# Mutating a nanobody against a cyanobacterial DUF2605 protein

## The starting design

The target was a DUF2605 domain-containing protein from Cyanophyceae, and the binder was a 118-residue nanobody. None of these binders was made or assayed, so every structure and binding effect described here is a prediction.

Target sequence: MNNSELLKQVLDPLLEDYHYWFDRSQELLESGPLEVISAADQSQLLAQVRDAQAELRAAESLYRLSENEVGIDPKLMAKWHRLLMACADLGLKYRQHRYPAE

Starting nanobody: EVQLVESGGGLVQPGGSLRLSCAASGYTFSTYTMGWYRQAPGKGREFVAAIYTRGITFYADSVKGRFTISRDNSKNTVYLQMNSLRAEDTAVYYCAAFNMGGGGDLYWGQGTQVTVSS

Predicted complex (target, then binder):
């Protein structure tokens, strides 16, 4: 397996997951006031998600144009991971607030 | 249902080392991105390290070079090796599991205390 094929095997599923979860995060943050976070913090988080989506598209374009030879900066991916976890935790808090359970 | 149980915390001197473990039970461990987060008193929970299902790792800048995350899928366990510990590493450490390959479920452990003090 050459380097391009190995990189594709690792990155393609990860890129698909980033797109999916940024899209779901955007939908949550745009659905209205979440009440578990201030309106200012919610607006800032939404801006960060939109910036990450733009970064993802740009990095993916370069990756695809290079026929999977050029990878993606691990620091950028770590930033995306941290942002997605913040959004997932917010979603969990929101659901727990709205539907408190035993 | 996924349950996460952290262990390995304790009191250690500055410069010392600890190894945290997080044992997962329940659904398929291999589809989860695993991570460590920490919370110091009066502060928000902050990212420490994460490991993707295929082994890609990410670290907070404050721990890079000192901490190592690893996973053993055969034991459904994720580890955090913490070296060169500092007072500012004092926190409750939480294990997290996020199913990036489906569902979108996020699970948190109960936490294990790490105290770095002379």
């Amino acid at each position: 397996m050459n380097n391009s094929e190995l990189l594709k095997q690792v990155l393609d599923p990860l890129l698909e997951d980033y797109h999916y979860w940024f899209d779901r995060s955007q939908e949550l943050l745009e659905s209205g006031p979440l009440e578990v976070i201030s309106a200012a913090d919610q607006s800032q988080l939404l801006a960060q998600v939109r910036d990450a989506q733009a970064e993802l598209r740009a990095a993916e374009s370069l990756y695809r144009l290079s026929e999977n030879e050029v990878g993606i900066d691990p620091k950028l991916m770590a930033k995306w991971h941290r942002l997605l976890m913040a959004c997932a935790d917010l979603g969990l808090k929101y659901r727990q607030h709205r539907y408190p359970a035993e | 249902e996924v349950q996460l149980v952290e262990s390995g915390g304790g009191l250690v001197q500055p410069g010392g080392s600890l190894r945290l473990s997080c044992a997962a039970s329940g659904y398929t461990f291999s589809t989860y991105t695993m991570g460590w987060y920490r919370q110091a008193p009066g502060k928000g929970r902050e990212f420490v390290a994460a490991i993707y299902t295929r082994g890609i790792t990410f670290y907070a800048d404050s721990v890079k070079g000192r901490f190592t995350i690893s996973r053993d899928n055969s034991k459904n366990t994720v580890y955090l090796q913490m070296n060169s510990l500092r007072a500012e590493d004092t926190a409750v450490y939480y294990c997290a599991a996020f199913n990036m390959g489906g569902g979108g479920d996020l699970y948190w452990g109960q936490g294990t205390q790490v105290t770095v003090s002379s």

Residues are numbered sequentially along each chain, not by an antibody scheme.

The nanobody lay across the target's helices. In its CDR2 loop, A50 touched target H81, Y52 contacted L14 and D17, I56 met V10, and F58 rested on M77, A78 and H81. In CDR3, F98 and M100 flanked target W21, while L106 covered target M85, A88 and D89. The framework took part too: Y37 lay against target M85, F47 against H81 and R82, and W108 hydrogen-bonded to D89.

Each mutant carried one new mutation and was compared with the parent, meaning the best design up to that point.

## Mutant 1: F98W

F98, in CDR3, packed against target W21, M85 and A88, and this mutation enlarged its ring to tryptophan. Predicted binding was reduced. No reliable pose emerged, so the cause was uncertain, but the larger ring may have fitted poorly in the interface as it then stood.

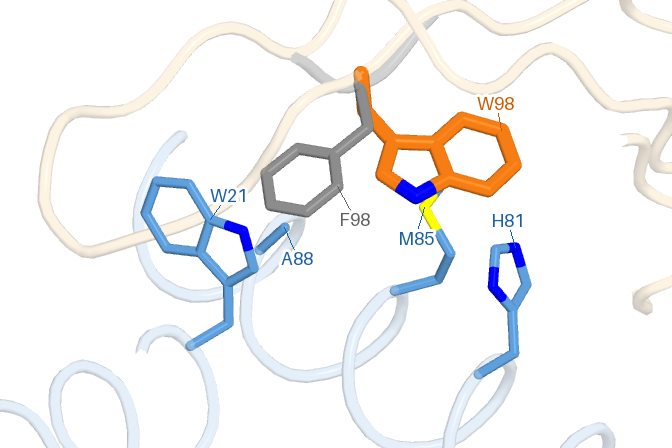
F98W beside target W21, H81, M85 and A88, with the old side chain in gray, the new one in orange and target residues in blue. In every panel, a dashed line is a polar contact in that particular model; some don't hold up in repeat predictions, and the text doesn't count them.

## Mutant 2: G102P

The CDR3 glycine at 102, which only grazed target W21, became proline. Predicted binding was sharply reduced, and the complex could not be modelled with confidence. Proline restricts the backbone and lacks an amide hydrogen, so it may have prevented a loop shape that binding required.

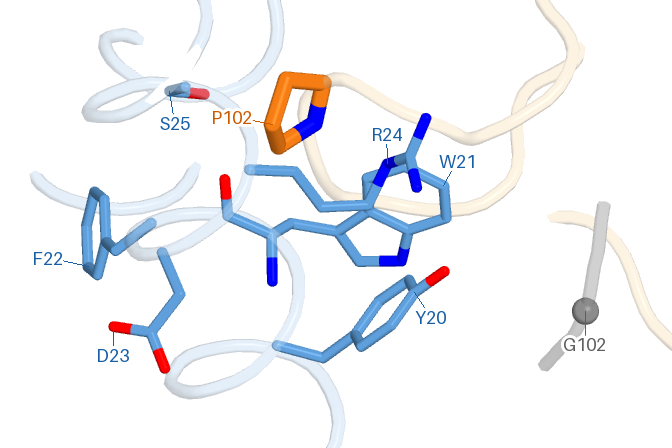
G102P laid onto the parent's pose, with target residues Y20 through S25.

## Mutant 3: Y52T

Y52, in CDR2, leaned on target L14 and hydrogen-bonded to D17. Replacing it with threonine greatly reduced predicted binding and left no dependable pose. Threonine retains a hydroxyl but is much shorter, and probably could supply neither the ring's packing nor its reach.

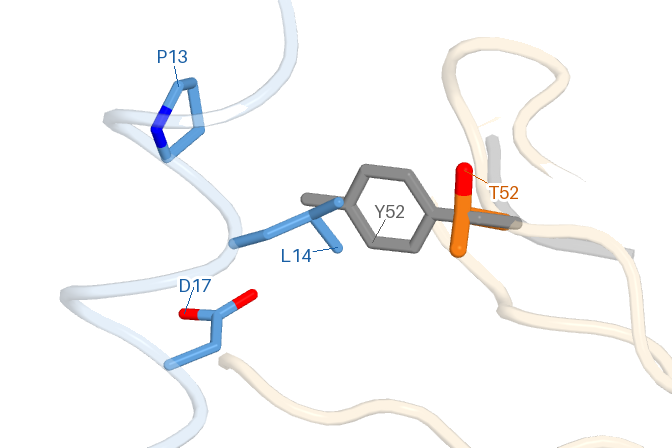
Y52T with target P13, L14 and D17.

## Mutant 4: A50V

A50, in CDR2, touched target H81 with its single methyl group. With valine there, predicted binding was improved, and this mutant became the parent. V50 still met H81, but new contacts appeared elsewhere: binder F58 with target P74, F98 with L84, and M100 with L14. The slightly larger nonpolar group may have filled spare room and settled both loops against the helices.

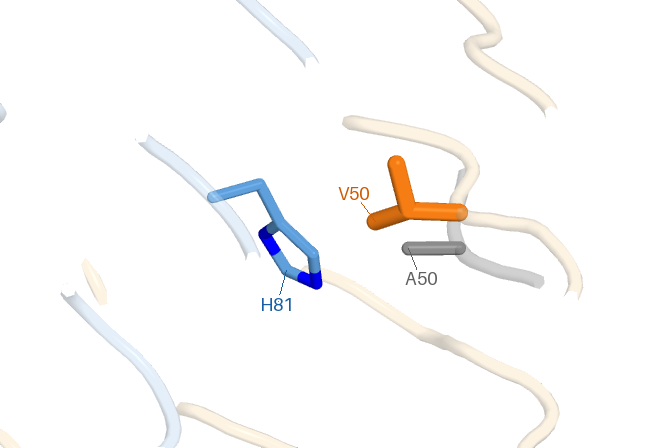
A50V with target H81.

## Mutant 5: G102R

Here G102, at the fringe of target W21, was exchanged for arginine. Predicted binding was essentially unchanged, so the parent was kept. R102 likewise only brushed W21, although binder L106 gained a contact with target L92. Glycine was evidently not essential, and the long charged side chain probably pointed into solvent.

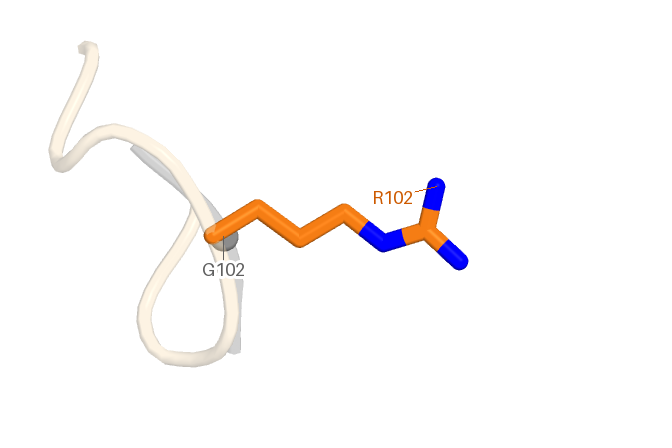
G102R, with no target residue near enough to be drawn.

## Mutant 6: Y59E

Y59, in CDR2, had only a glancing contact with target A78 and was changed to glutamate. The result was a large reduction in predicted binding, with no trustworthy pose. So slight a contact does not explain the loss. The tyrosine may have supported the nanobody's own structure, or the added charge may have been unfavorable.

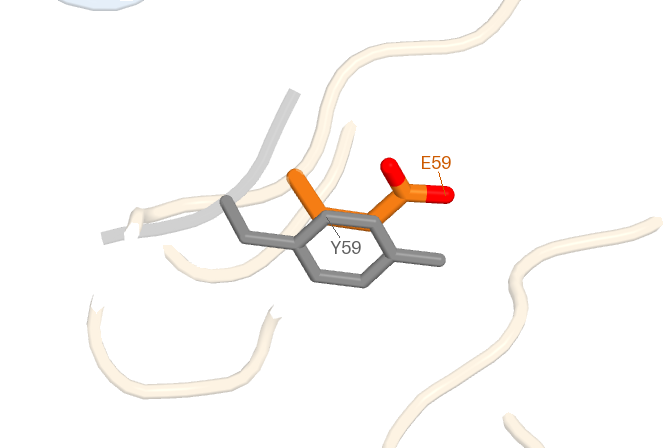
Y59E, with no target residue within drawing range.

## Mutant 7: F58L

In the parent, the CDR2 residue F58 rested on target P74, M77 and A78. Substituting leucine greatly improved predicted binding, and the mutation was carried forward with A50V. L58 kept the contacts with P74 and M77, while binder R54 gained a hydrogen bond to the backbone of target Q9 and binder I56 reached target L11. Leucine is still hydrophobic but smaller than phenylalanine, which plausibly let the rest of CDR2 sit closer to the target.

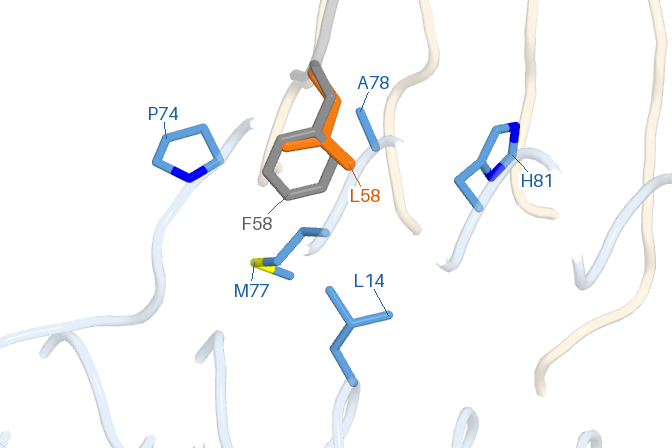
F58L with target L14, P74, M77, A78 and H81.

## Mutant 8: F98W

Tryptophan was again placed at 98, where phenylalanine now touched target W21, L84, M85 and A88. Predicted binding was improved, making this triple mutant the parent. W98 held all those contacts and added target H81. Binder Y52 also gained packing against target H81, L58 against A78, and M100 against W21.

The same mutation had reduced predicted binding in the starting design. A50V and F58L together may have seated the nanobody so that the broader ring fitted, though their separate roles in this reversal were not tested. A mutation's effect can depend on the sequence around it.

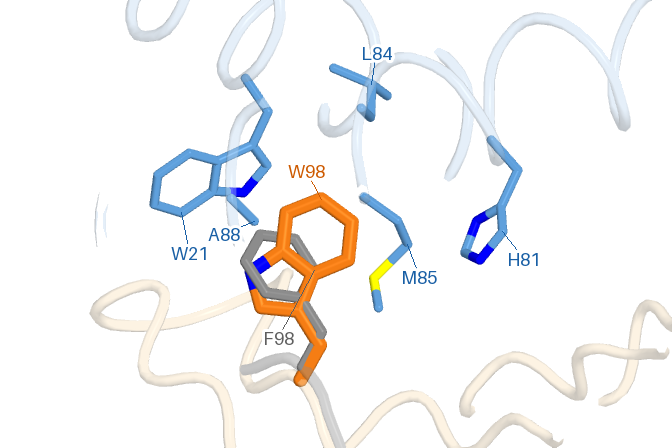
F98W with target W21, H81, L84, M85 and A88.

## Mutant 9: G103M

G103, another CDR3 glycine that skimmed target W21, was mutated to methionine. This left predicted binding about the same, and the parent stood. M103 made no more contact than glycine had, suggesting that its hydrophobic side chain found nothing to pack against.

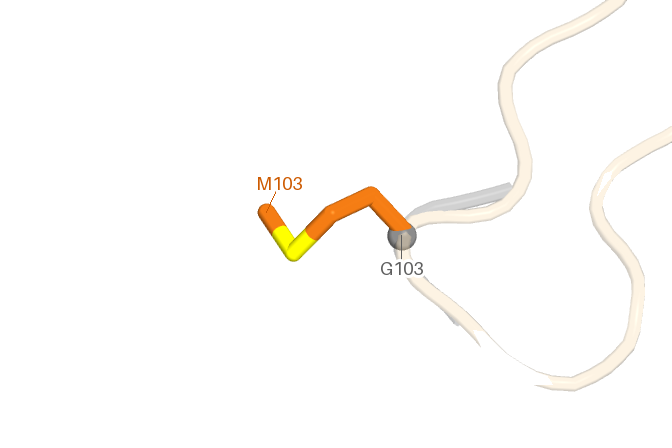
G103M, with no target residue close enough to show.

## Mutant 10: Y52D

By this stage binder Y52 packed against target L14, Y18 and H81 and hydrogen-bonded to the latter two. When it became aspartate, predicted binding was strongly reduced and no convincing pose was found. Aspartate was probably too short to span these residues, and its charge would be costly to bury beside a leucine.

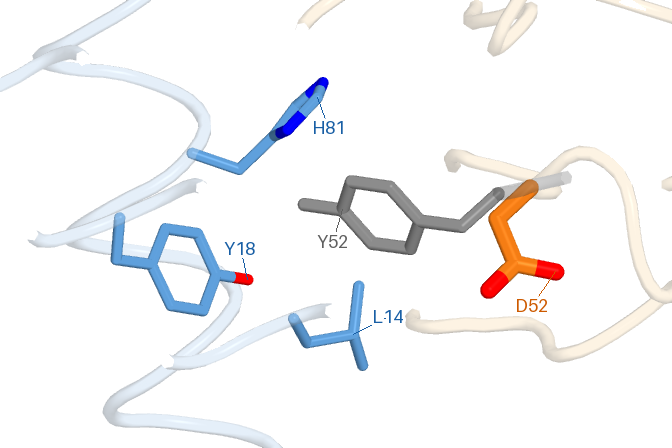
Y52D with target L14, Y18 and H81.

## Mutant 11: I56T

I56, in CDR2, sat on a nonpolar patch formed by target V10, L11 and L14. Threonine in its place reduced predicted binding severely, and the pose became unreliable. Both side chains branch near the backbone, but threonine is smaller and polar, so the patch likely lost the hydrophobic cover it needed.

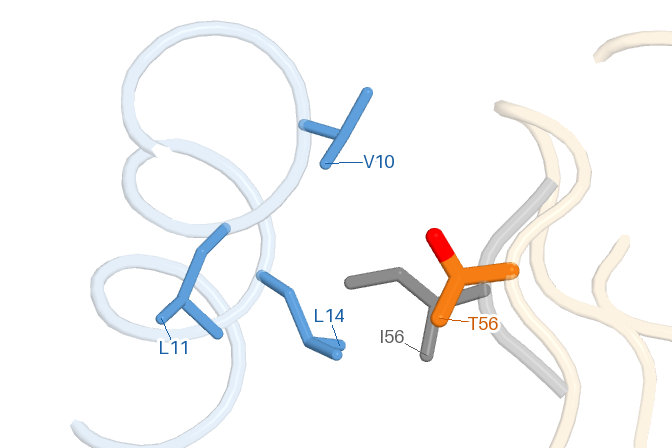
I56T laid onto the parent's pose, with target V10, L11 and L14.

## Mutant 12: R54K

R54, in CDR2, hydrogen-bonded to the backbone of target Q9 and lay along V10 and P13. A change to lysine, which keeps the positive charge, reduced predicted binding. K54 touched only V10, having lost both the hydrogen bond and the P13 contact. The reach and flat guanidinium group of arginine therefore seemed to matter beyond charge alone.

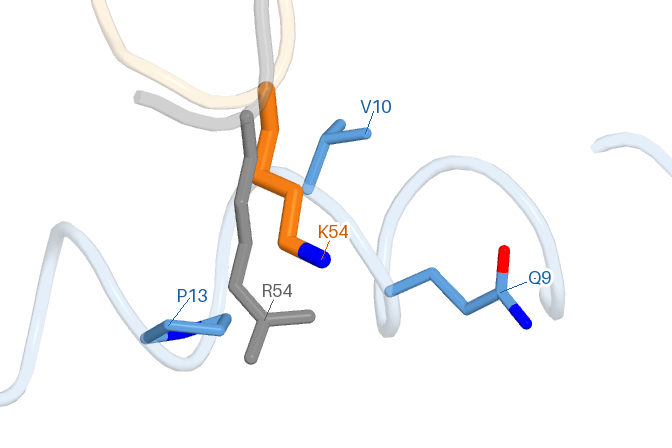
R54K with target Q9, V10 and P13.

## Mutant 13: R54E

The same arginine, with its contacts to target Q9, V10 and P13, was next replaced by glutamate. Predicted binding was reduced by a wide margin. The pose shifted, leaving E54 near the like-charged target D73. Binder Y52 and W98 both lost their packing on target H81, and I56 lost L11. Removing the arginine's hold probably loosened the loop, and charge repulsion may have added to the cost.

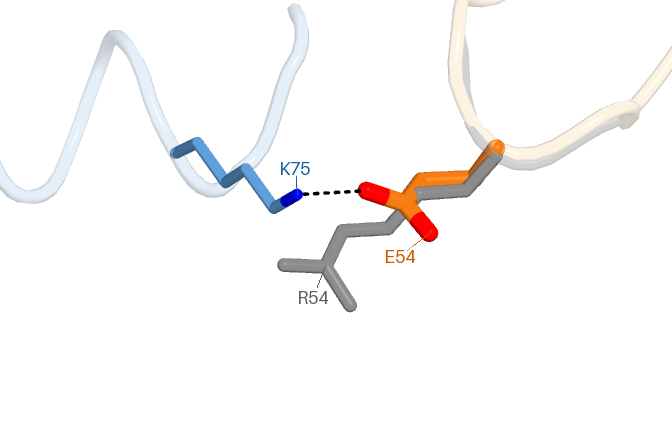
R54E with target K75, the parent laid onto the mutant's pose.

## Mutant 14: A96V

A96, at the base of CDR3, scarcely reached target M85 and was enlarged to valine. Predicted binding was effectively unchanged, and the mutation was not retained. V96 did pack against M85, but binder Y37, W98, L106 and W108 already surrounded that methionine, so another contact may have had little to add.

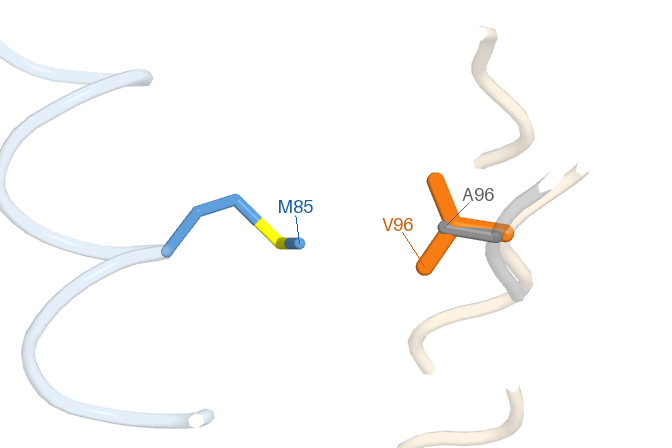
A96V with target M85.

## Mutant 15: G102M

G102, still in marginal contact with target W21, was changed to methionine. For this mutant, predicted binding was reduced. M102 was modelled against a different patch, made of target S25, L28, L29, C87, L90 and G91, with a backbone hydrogen bond to target R95. Unlike the charged arginine tried earlier, methionine may have drawn the loop toward a competing hydrophobic surface. Its many new contacts did not add up to a better complex.

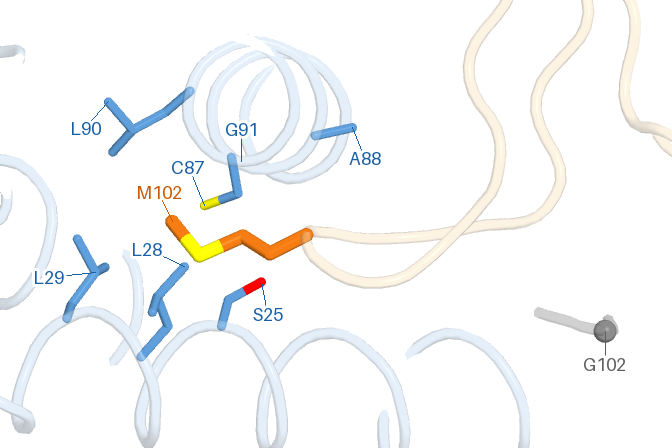
G102M with target S25, L28, L29, C87, A88, L90 and G91, the parent laid onto the mutant's pose.

## Mutant 16: Y52R

Arginine was substituted for binder Y52, which bridged target L14, Y18 and H81. Predicted binding was greatly reduced, and the mutant could not be placed with confidence. Arginine offers length and hydrogen-bond donors, but a flexible, charged side chain was probably a poor substitute for the aromatic ring.

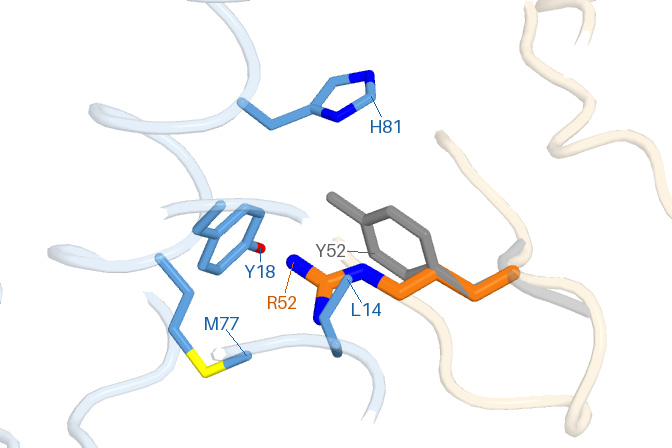
Y52R laid onto the parent's pose, with target L14, Y18, M77 and H81.

## Mutant 17: Y52H

Histidine, a smaller polar ring, then took the place of Y52 among target L14, Y18 and H81. Again predicted binding was heavily reduced, without a reliable pose. The shorter side chain presumably could not reproduce the hydrogen bonds that tyrosine made to Y18 and H81.

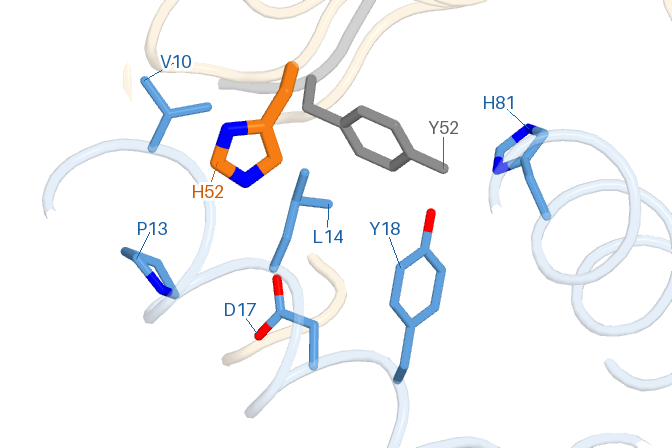
Y52H with target V10, P13, L14, D17, Y18 and H81.

## Mutant 18: Y52W

Tryptophan offered a larger ring in place of Y52 and its contacts with target L14, Y18 and H81. It too reduced predicted binding steeply and gave no credible pose. Since smaller, larger and charged replacements had all fared poorly, the site appeared to require tyrosine's particular pairing of ring size and terminal hydroxyl.

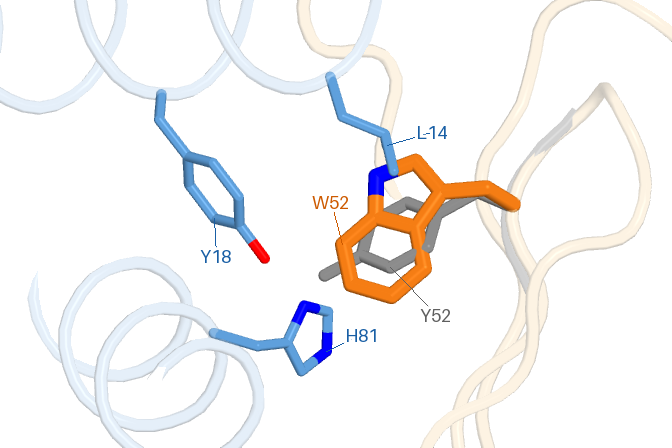
Y52W with target L14, Y18 and H81.

## The final design

The best design carried A50V, F58L and F98W. Its interface was modelled with confidence, and its predicted binding was greatly improved over the start.

Final nanobody: EVQLVESGGGLVQPGGSLRLSCAASGYTFSTYTMGWYRQAPGKGREFVAVIYTRGITLYADSVKGRFTISRDNSKNTVYLQMNSLRAEDTAVYYCAAWNMGGGGDLYWGQGTQVTVSS

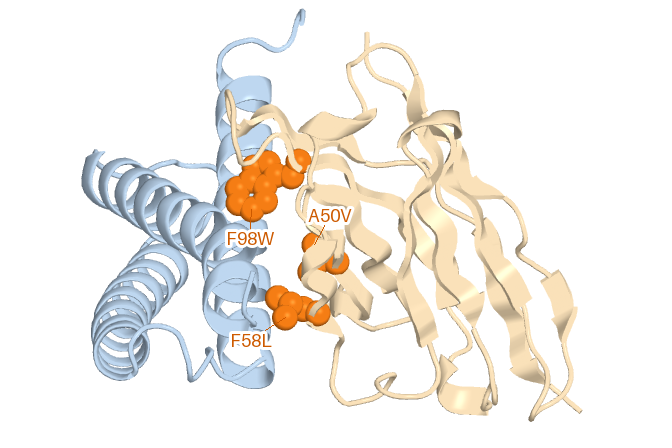
The final complex, with the target in pale blue, the nanobody in pale orange and the mutated side chains as orange spheres.

## What this target wants from a binder

The predictions favor closely fitted, mostly hydrophobic side chains along the target's helices, held by a few hydrogen bonds. In CDR2, they favor tyrosine at 52 to bridge target L14, Y18 and H81, isoleucine at 56 to cover V10, L11 and L14, and arginine at 54 to reach the Q9 backbone. Medium-sized aliphatic residues suit the neighboring sites: valine at 50 against target H81, and leucine at 58 against P74, M77 and A78.

In CDR3, tryptophan at 98 is favored for spanning target W21, H81, L84, M85 and A88, but only proved so with V50 and L58 in place. Binder M100, L106 and the framework residues Y37, F47 and W108 complete the modelled interface, though none was varied.

The predictions argue against replacing binder Y52 or R54, making 56 small and polar, putting glutamate at 59, or putting proline or methionine at 102. Added bulk at the margins, as in A96V, G102R and G103M, offered no predicted gain.